Biochemist: The target is a bacterial carboxymuconolactone decarboxylase-like domain-containing protein: MKHHKIVSNARELFGDIAPTFVRYSEEVLFEDVWRREQLSLRERSLLTVSALVAGGLTEQLHYHLHLAQENGLTEEELIEAMTHLAFYAGWPRAAAAIQVAKDVFQGNTEG

The starting antibody Fv, numbered sequentially along each chain: VH: QVQLQESGPGLVKPSQTLSLTCSFSGFPLNTNAIRIGWIRQPSGKGLEWLAYIQADDKTFYNPSLKSRLTISKDTSKNQVSLKITSVTAADTAVYFCARFTGFSIDYWGQGTLVTVSS VL: DIQMTQSTSSLSASVGDRVTITCRASQRLYGFVAWYQQKPGKAVKLLIYYSNQLESGVPSRFSGSGSGTDYTLTISSLQQEDFATYFCQQTLRRHPTFGQGTKLEIK

This is the structural model for those sequences.
């Protein structure tokens, strides 16, 4: 797989107040943890999306749904994951995640 | 080195079909994270997305033009083709081939001018 | 469709100036904006993606910022080669849409 820079907006959001947090996000999380071979990028994206859904962390979910598609997860698989998590993480959190997925996946075609 | 190069007729008569071909190199089209497609720009005007295609042959079209567009690929030749039926003077534009990712359009061809004139 | 608006179609500036180009979306984009440079006879060049990430090989005088519906491209010290047309594009939805472009001209 061609090397792809995994990015976040943590530096813009937190660079002034939490520089160590930003450094660890960039240097450890994305440059080390995400590059470890014990899990594929696809598996890491599914794991990360699932954690964000379960935690109700919809702001970061926008980014991670795009990244998940880059890492080989389909829209259908991601919706299936959110639907599955409704039974384990709660219906409102799954619904909030599906609303984010609607923003990310839908183009300008009819519903 | 990633490269995309457009090939087209230059001049097309009204009501005919415009056919464009994009030859790409320096990367394989083997993941759905990457799409290859077409953007056009009429003289002195903005950019308009037309269509793109994924490795699995799923196609996506601008809804306002969908009835006239067909995009296809030939993986063995590293080519993506676009056809536009029933052309009019409004289809006169520079046509760009481009590579689409989830975050950007990271590589563009130089564009090919197509003029629709009787 | 998500409409992208660049309210300024043309902007005059001198070498060395700090230039800001703005782009407004019809809905929140969550940082999913890219910026492009277009010069006549050349391939369009990606400058910025995900609102503030500099594409490899792009000079550090280019930067992006913004949130919600309002995004900007900034050139901190304008160079002769930077006179071009600049487009914003939303990357949130599958159907790409572009701003109308801002032509940056020599004053």
């Amino acid at each position: 797989m061609k090397h792809h820079k995994i990015v976040s907006n943590a530096r813009e959001l937190f660079g002034d107040i939490a520089p160590t947090f930003v450094r660890y996000s960039e240097e450890v999380l994305f440059e080390d943890v995400w590059r470890r071979e014990q899990l594929s990028l696809r598996e890491r994206s599914l794991l990360t999306v699932s954690a964000l859904v379960a935690g109700g962390l919809t702001e970061q979910l926008h980014y991670h749904l795009h990244l998940a598609q880059e890492n080989g997860l389909t829209e259908e698989e991601l919706i299936e994951a959110m639907t599955h998590l409704a039974f384990y993480a709660g219906w409102p959190r799954a619904a909030a995640a599906i609303q984010v997925a609607k923003d990310v996946f839908q183009g300008n075609t009819e519903g | 080195q990633v490269q995309l190069q457009e090939s087209g007729p230059g001049l097309v008569k009204p009501s005919q079909t415009l056919s464009l071909t994009c030859s790409f190199s320096g990367f394989p089209l083997n993941t759905n994270a990457i799409r290859i497609g077409w953007i056009r720009q009429p003289s002195g005007k903005g950019l308009e997305w037309l269509a793109y295609i994924q490795a699995d042959d799923k196609t996506f079209y601008n809804p306002s033009l969908k009835s006239r567009l067909t995009i296809s690929k030939d993986t063995s030749k590293n080519q993506v083709s676009l056809k536009i039926t029933s052309v009019t003077a409004a289809d006169t534009a520079v046509y760009f081939c481009a590579r689409f990712t989830g975050f950007s359009i990271d590589y563009w061809g130089q564009g090919t001018l197509v003029t629709v004139s009787s | 469709d998500i409409q992208m608006t660049q309210s300024t179609s043309s902007l005059s500036a001198s070498v060395g100036d700090r230039v800001t180009i703005t782009c407004r979306a019809s809905q929140r984009l969550y940082g999913f904006v890219a910026w492009y440079q277009q010069k006549p006879g050349k391939a369009v060049k990606l400058l910025i993606y995900y609102s503030n990430q500099l594409e490899s090989g792009v000079p550090s005088r280019f930067s992006g910022s913004g949130s919600g519906t309002d995004y900007t491209l900034t050139i901190s010290s304008l160079q002769q080669e930077d006179f071009a047309t600049y487009f914003c594009q939303q990357t949130l939805r599958r159907h790409p849409t572009f701003g109308q472009g801002t032509k940056l001209e020599i004053k």

Structural biologist: All structures and binding changes here are computed, with no measurement to confirm them.

Biochemist: What does the first step, L:F32R/L:Y49N/L:Y50F in the light chain, do?

Structural biologist: It gives a predicted loss, so the start is kept. Originally, L:Phe32 rests against the target's His62, Tyr63 and His66, L:Tyr49 against Val7, and L:Tyr50 against Val7, Ser8 and Tyr63. The variant cannot be placed reliably. Lost aromatic packing may be responsible, but no single substitution can be blamed.

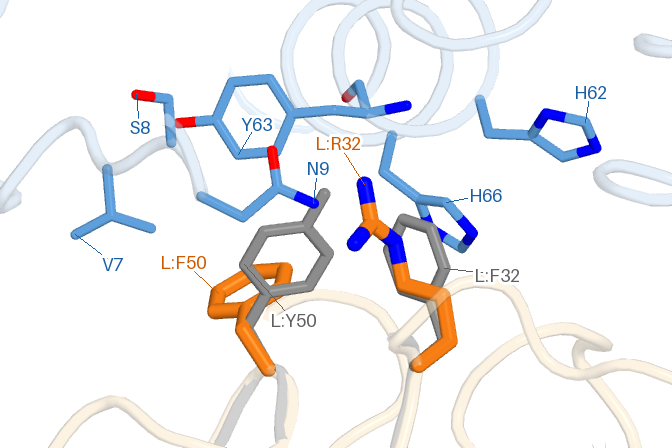
L:F32R and L:Y50F laid onto the earlier pose near target Val7, His62, Tyr63 and His66, with old side chains gray, new ones orange and target residues blue. Only one of the repeated predictions is pictured each time, with dashes for its possible hydrogen bonds; the description keeps to bonds found in a majority of the models.

Biochemist: And L:R94D, in CDR-L3?

Structural biologist: That is computed to be unfavorable and is dropped. L:Arg94 forms a salt bridge with target Glu75. Aspartate would plausibly turn attraction into repulsion, though the new pose is uncertain.

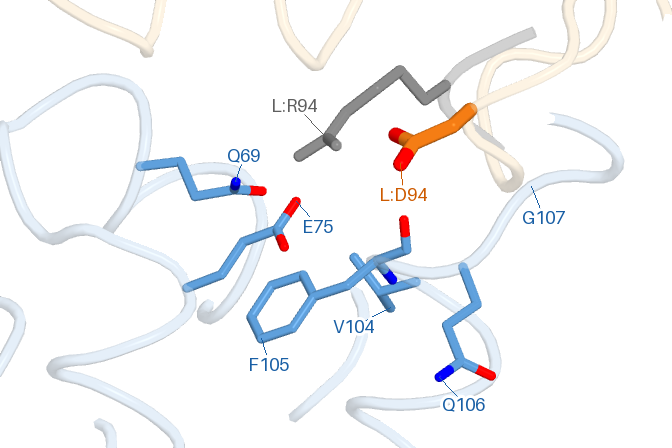
L:R94D with target Gln69, Glu75 and Val104.

Biochemist: What about H:G102Y, in the heavy chain's CDR-H3?

Structural biologist: A predicted gain makes this the best design so far. Glycine offers only backbone hydrogen bonds, to target His66 and Glu70. Tyrosine keeps the latter and lies against His66, Gln69 and Glu70, probably helping by covering more of this helix. H:Phe103 also reaches target Leu67, and the L:Thr91 backbone bonds to His66.

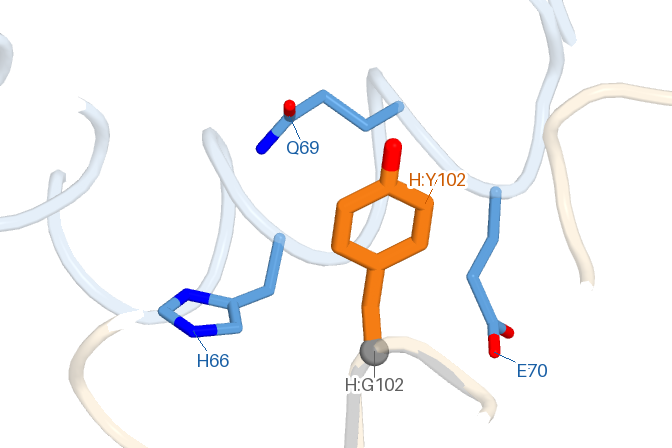
H:G102Y with target His66, Gln69 and Glu70.

Biochemist: How does L:N52D fare on that background?

Structural biologist: Predicted binding is about the same, so asparagine stays. In CDR-L2, a hydrogen bond to target Glu12 gives way to two neighboring negative charges. The contacts don't explain why that costs so little.

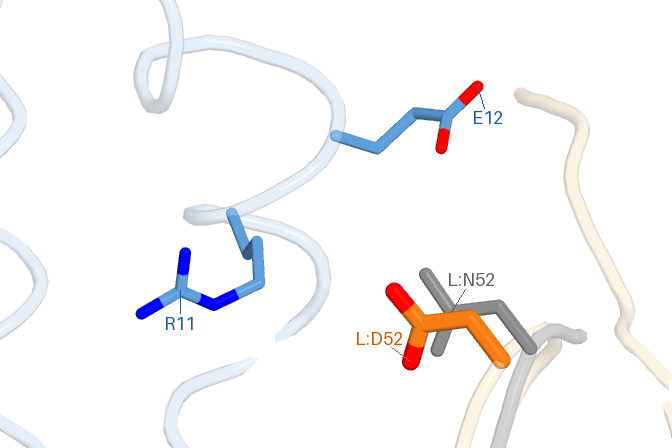
L:N52D with target Arg11 and Glu12.

Biochemist: What comes of H:K58R/H:Y102H/L:H95Q?

Structural biologist: The set is computed to be neutral and isn't kept. H:Arg58 trades lysine's salt bridge to target Glu76 for bridges to Glu75 and Glu110. H:His102 preserves tyrosine's packing and hydrogen-bonds to target His66, while L:Thr91 loses its bond there. L:Gln95 grazes target Thr109 instead of Asn108. CDR-H2 gains contacts along the target's C-terminal tail, without evident net benefit.

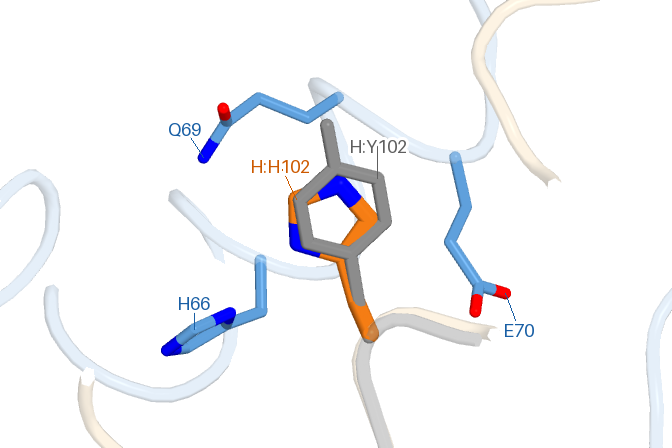
H:Y102H with target His66, Gln69 and Glu70.

Biochemist: And H:Y102R/L:Y50W/L:N52D?

Structural biologist: This is expected to be a much weaker binder and is discarded. No dependable pose shows what replaces the packing of H:Tyr102 on the helix, or of L:Tyr50 on target Val7 and Tyr63. Since L:N52D alone changes little, suspicion falls on arginine's charge, tryptophan's bulk or the combination.

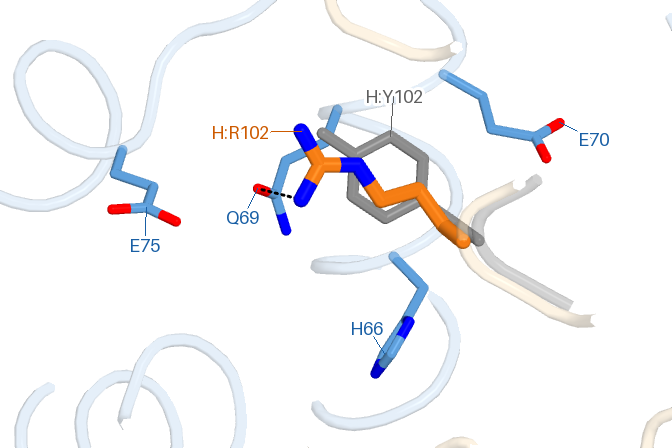
H:Y102R with target His66, Gln69, Glu70 and Glu75.

Biochemist: What does L:Q90H do?

Structural biologist: It makes no appreciable predicted difference, and glutamine stays. Neither side chain at this CDR-L3 position touches the target consistently, which may be why.

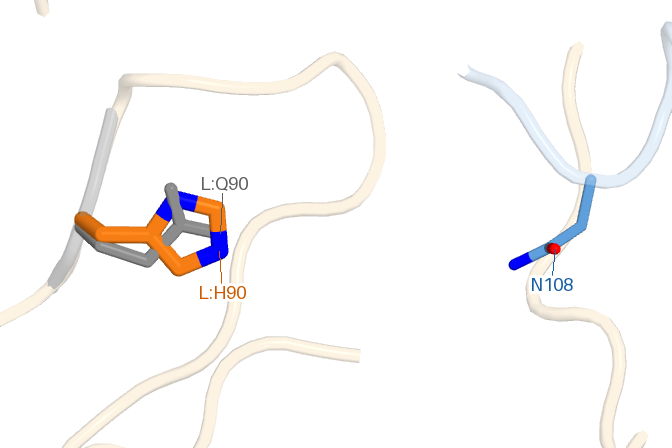
L:Q90H with target Asn108.

Biochemist: And nearby, L:L92H?

Structural biologist: Computed binding holds level, so leucine remains. Both residues lean on target His62 and bond to His66 through the backbone. Histidine adds a hydrogen bond to target Asp103, which perhaps only repays the cost of taking polar groups out of water.

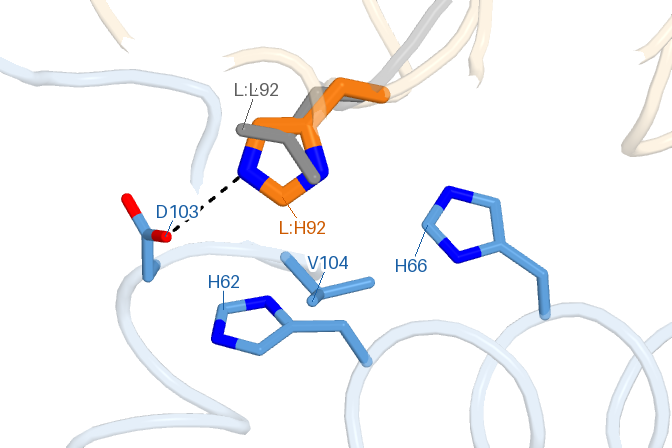
L:L92H with target His62, His66, Asp103 and Val104.

Biochemist: What happens with H:F103Q?

Structural biologist: A large predicted loss rules it out. This CDR-H3 phenylalanine sits against target Tyr63, His66, Leu67 and Glu70. Flexible, polar glutamine probably cannot replace a ring on that partly hydrophobic patch, though its own placement is unresolved.

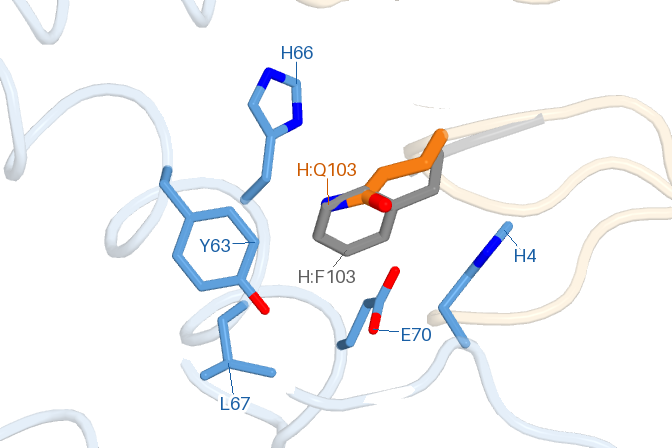
H:F103Q with target Tyr63, His66, Leu67 and Glu70.

Biochemist: And glutamine next door, H:Y102Q?

Structural biologist: That is expected to bind about equally well, so tyrosine is retained. Glutamine covers the same target residues, keeps the backbone bond to Glu70 and hydrogen-bonds to His66 and Gln69. Tail contacts appear, while L:Thr91 loses its bond to His66. Apparently this position needs coverage more than an aromatic ring.

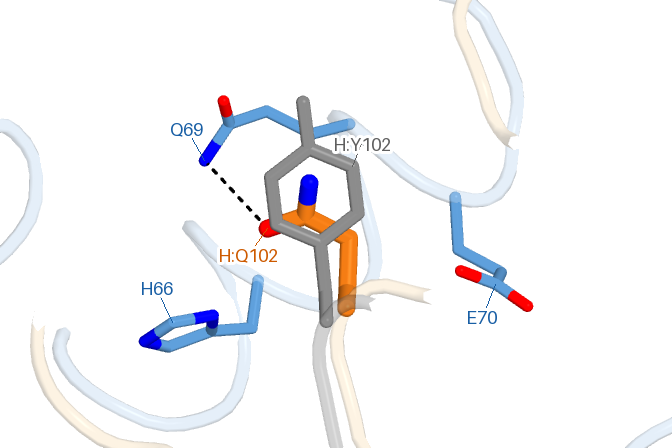
H:Y102Q with target His66, Gln69 and Glu70.

Biochemist: How about L:Q53E, in CDR-L2?

Structural biologist: The prediction is essentially unchanged, and the substitution is left out. Glutamate still touches target Val7 but loses glutamine's hydrogen bond to Lys5, suggesting that bond matters little.

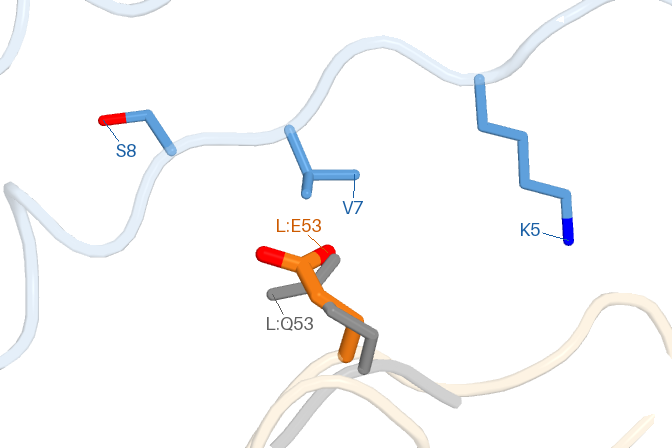
L:Q53E with target Lys5, Val7 and Ser8.

Biochemist: What does L:F32L do in CDR-L1?

Structural biologist: It is computed to be favorable and joins the best design so far. Leucine keeps contact with target His62 and His66 but gives up Tyr63, while the H:Tyr102 backbone gains a hydrogen bond to His66. A smaller hydrophobic side chain may let the neighboring loops settle better against the helix.

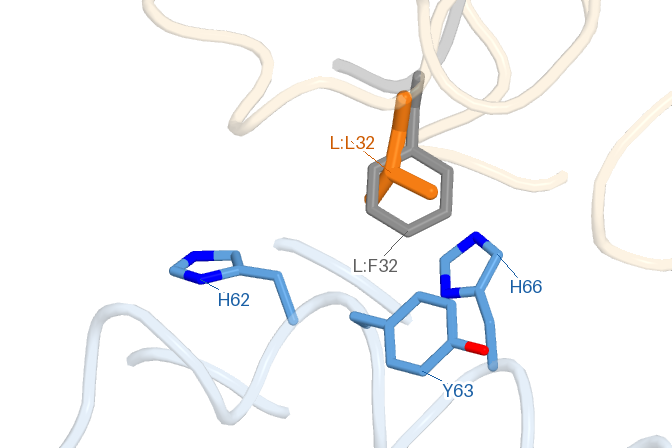
L:F32L with target His62, Tyr63 and His66.

Biochemist: And H:T101Y, in CDR-H3?

Structural biologist: It is computed to be strongly unfavorable, so threonine stays. Threonine only brushes target Glu70, whereas tyrosine lies along Lys2, His3, His4 and Lys5, and the binder shifts. Despite new contacts, including a salt bridge from H:Arg35 to target Glu70, H:Tyr102 leaves His66 and H:Ala33 leaves Glu70. The bulky ring seems to pry the binder from its seat.

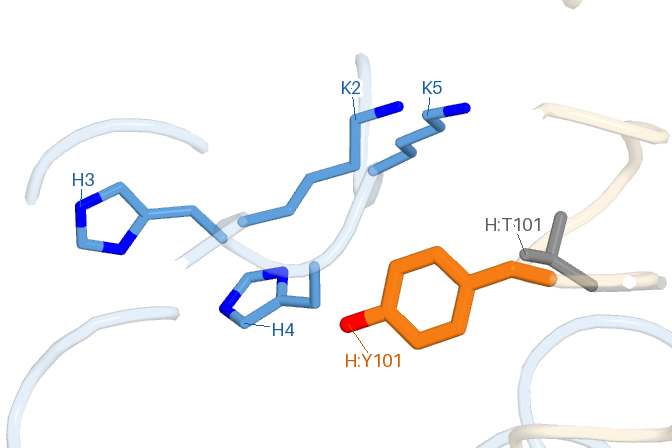
H:T101Y, with the old binder laid onto the new pose, beside target Lys2, His3, His4 and Lys5.

Biochemist: What about L:H95P?

Structural biologist: This is expected to be a stronger binder and is carried forward. Neither residue holds a steady target contact at this step, so direct contacts don't explain it. Proline may favor a useful CDR-L3 shape. Elsewhere, L:Arg93 picks up target Val104 and H:Tyr61 picks up Gly111, while L:Tyr50 loses Val7.

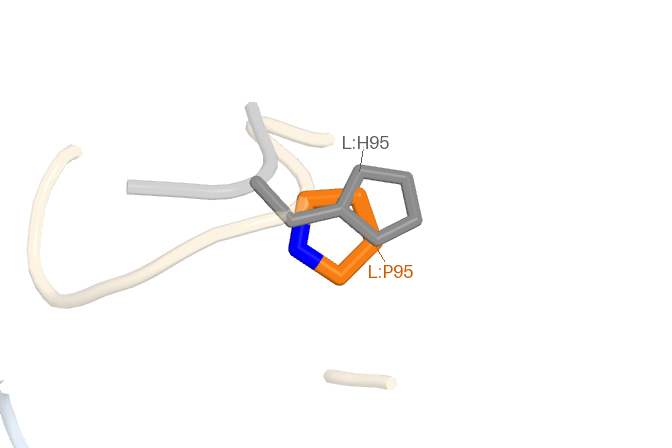
L:H95P, with no target residue close enough to be drawn.

Biochemist: How does H:T101D/L:N52S/L:L92Y turn out?

Structural biologist: It brings a predicted gain, and all three enter the best design so far. H:Asp101 forms a salt bridge with target Lys5, although it also presses against the like-charged Glu70. L:Ser52 gives up asparagine's hydrogen bond, by now to target Asn9, and scarcely reaches Glu12.

L:Tyr92 keeps leucine's contacts, hydrogen-bonds to target His62 and extends its packing to His66, Asp103 and Val104, spanning two helical stretches. L:Tyr50 exchanges target Ser8 for Val7 and Asn9, and L:Leu32 loses His62. The salt bridge and broader packing are both plausible contributors, but this step cannot separate them.

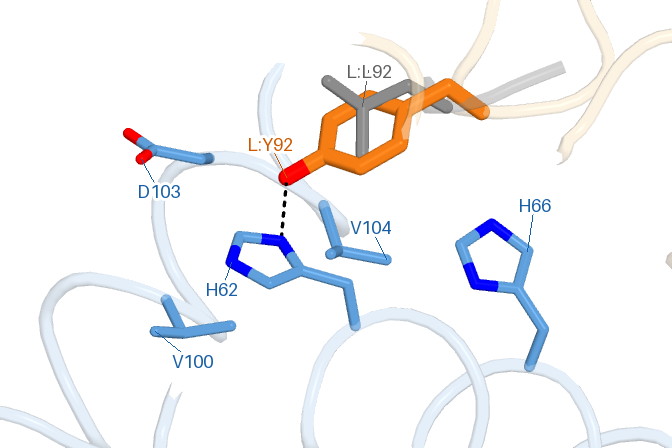
L:L92Y with target His62, His66, Asp103 and Val104.

Biochemist: And H:A33S, in CDR-H1?

Structural biologist: Neither gain nor loss is predicted, so alanine stays. Both small side chains touch target Glu70, and the hydroxyl appears to add nothing. A hydrogen bond to target Asn9 passes from L:Tyr50 to L:Ser52.

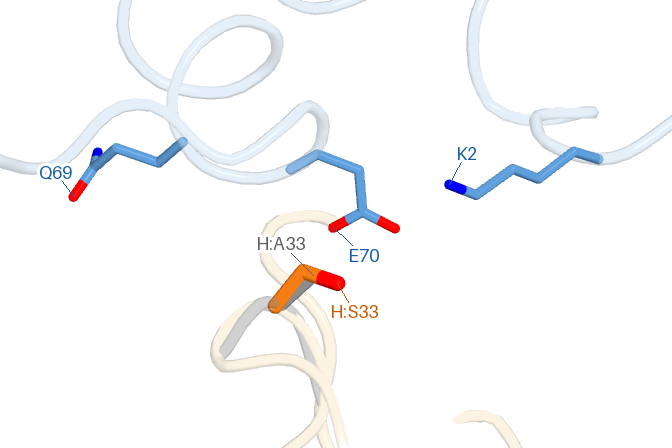
H:A33S with target Lys2, Gln69 and Glu70.

Biochemist: Which design comes out best overall?

Structural biologist: The one carrying H:T101D/H:G102Y/L:F32L/L:N52S/L:L92Y/L:H95P. It is expected to be a much stronger binder than the start, and its interface is modelled with confidence.

Its sequence is: VH: QVQLQESGPGLVKPSQTLSLTCSFSGFPLNTNAIRIGWIRQPSGKGLEWLAYIQADDKTFYNPSLKSRLTISKDTSKNQVSLKITSVTAADTAVYFCARFDYFSIDYWGQGTLVTVSS VL: DIQMTQSTSSLSASVGDRVTITCRASQRLYGLVAWYQQKPGKAVKLLIYYSSQLESGVPSRFSGSGSGTDYTLTISSLQQEDFATYFCQQTYRRPPTFGQGTKLEIK

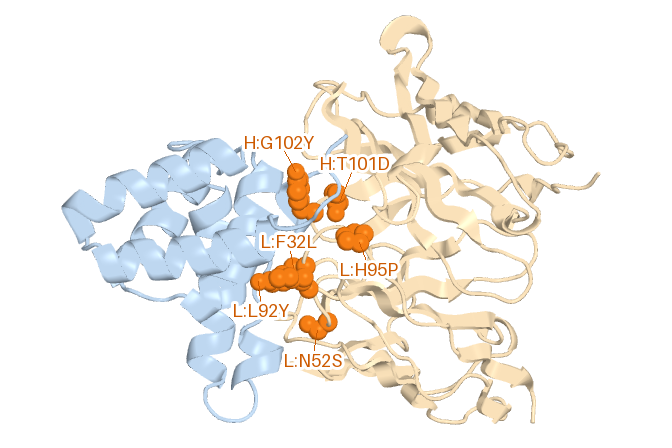
The whole final complex, with the target pale blue, the binder pale orange and side chains that differ from the start as orange spheres.

Biochemist: So what does this target want from a binder?

Structural biologist: The predictions favor covering its helix from His62 to Glu70. That means keeping the ring of H:Phe103, with an uncharged side chain beside it: H:Tyr102 improves on glycine, and glutamine does about as well as tyrosine. Against target His66, they prefer the smaller hydrophobic L:Leu32 to phenylalanine.

Around that core, they favor positive L:Arg94 facing target Glu75, followed by rigid L:Pro95. They also support aromatic L:Tyr92 reaching target Val104, acidic H:Asp101 near Lys5 and small L:Ser52, though only as a group.

They argue against glutamine in place of H:Phe103, an acid in place of L:Arg94 and a bulky ring at heavy position 101. Arginine at heavy 102 or light 32 is suspect, but appears only alongside other substitutions. Extra hydrogen bonds alone bring little predicted benefit, and new contacts seem a poor trade for packing on target His66.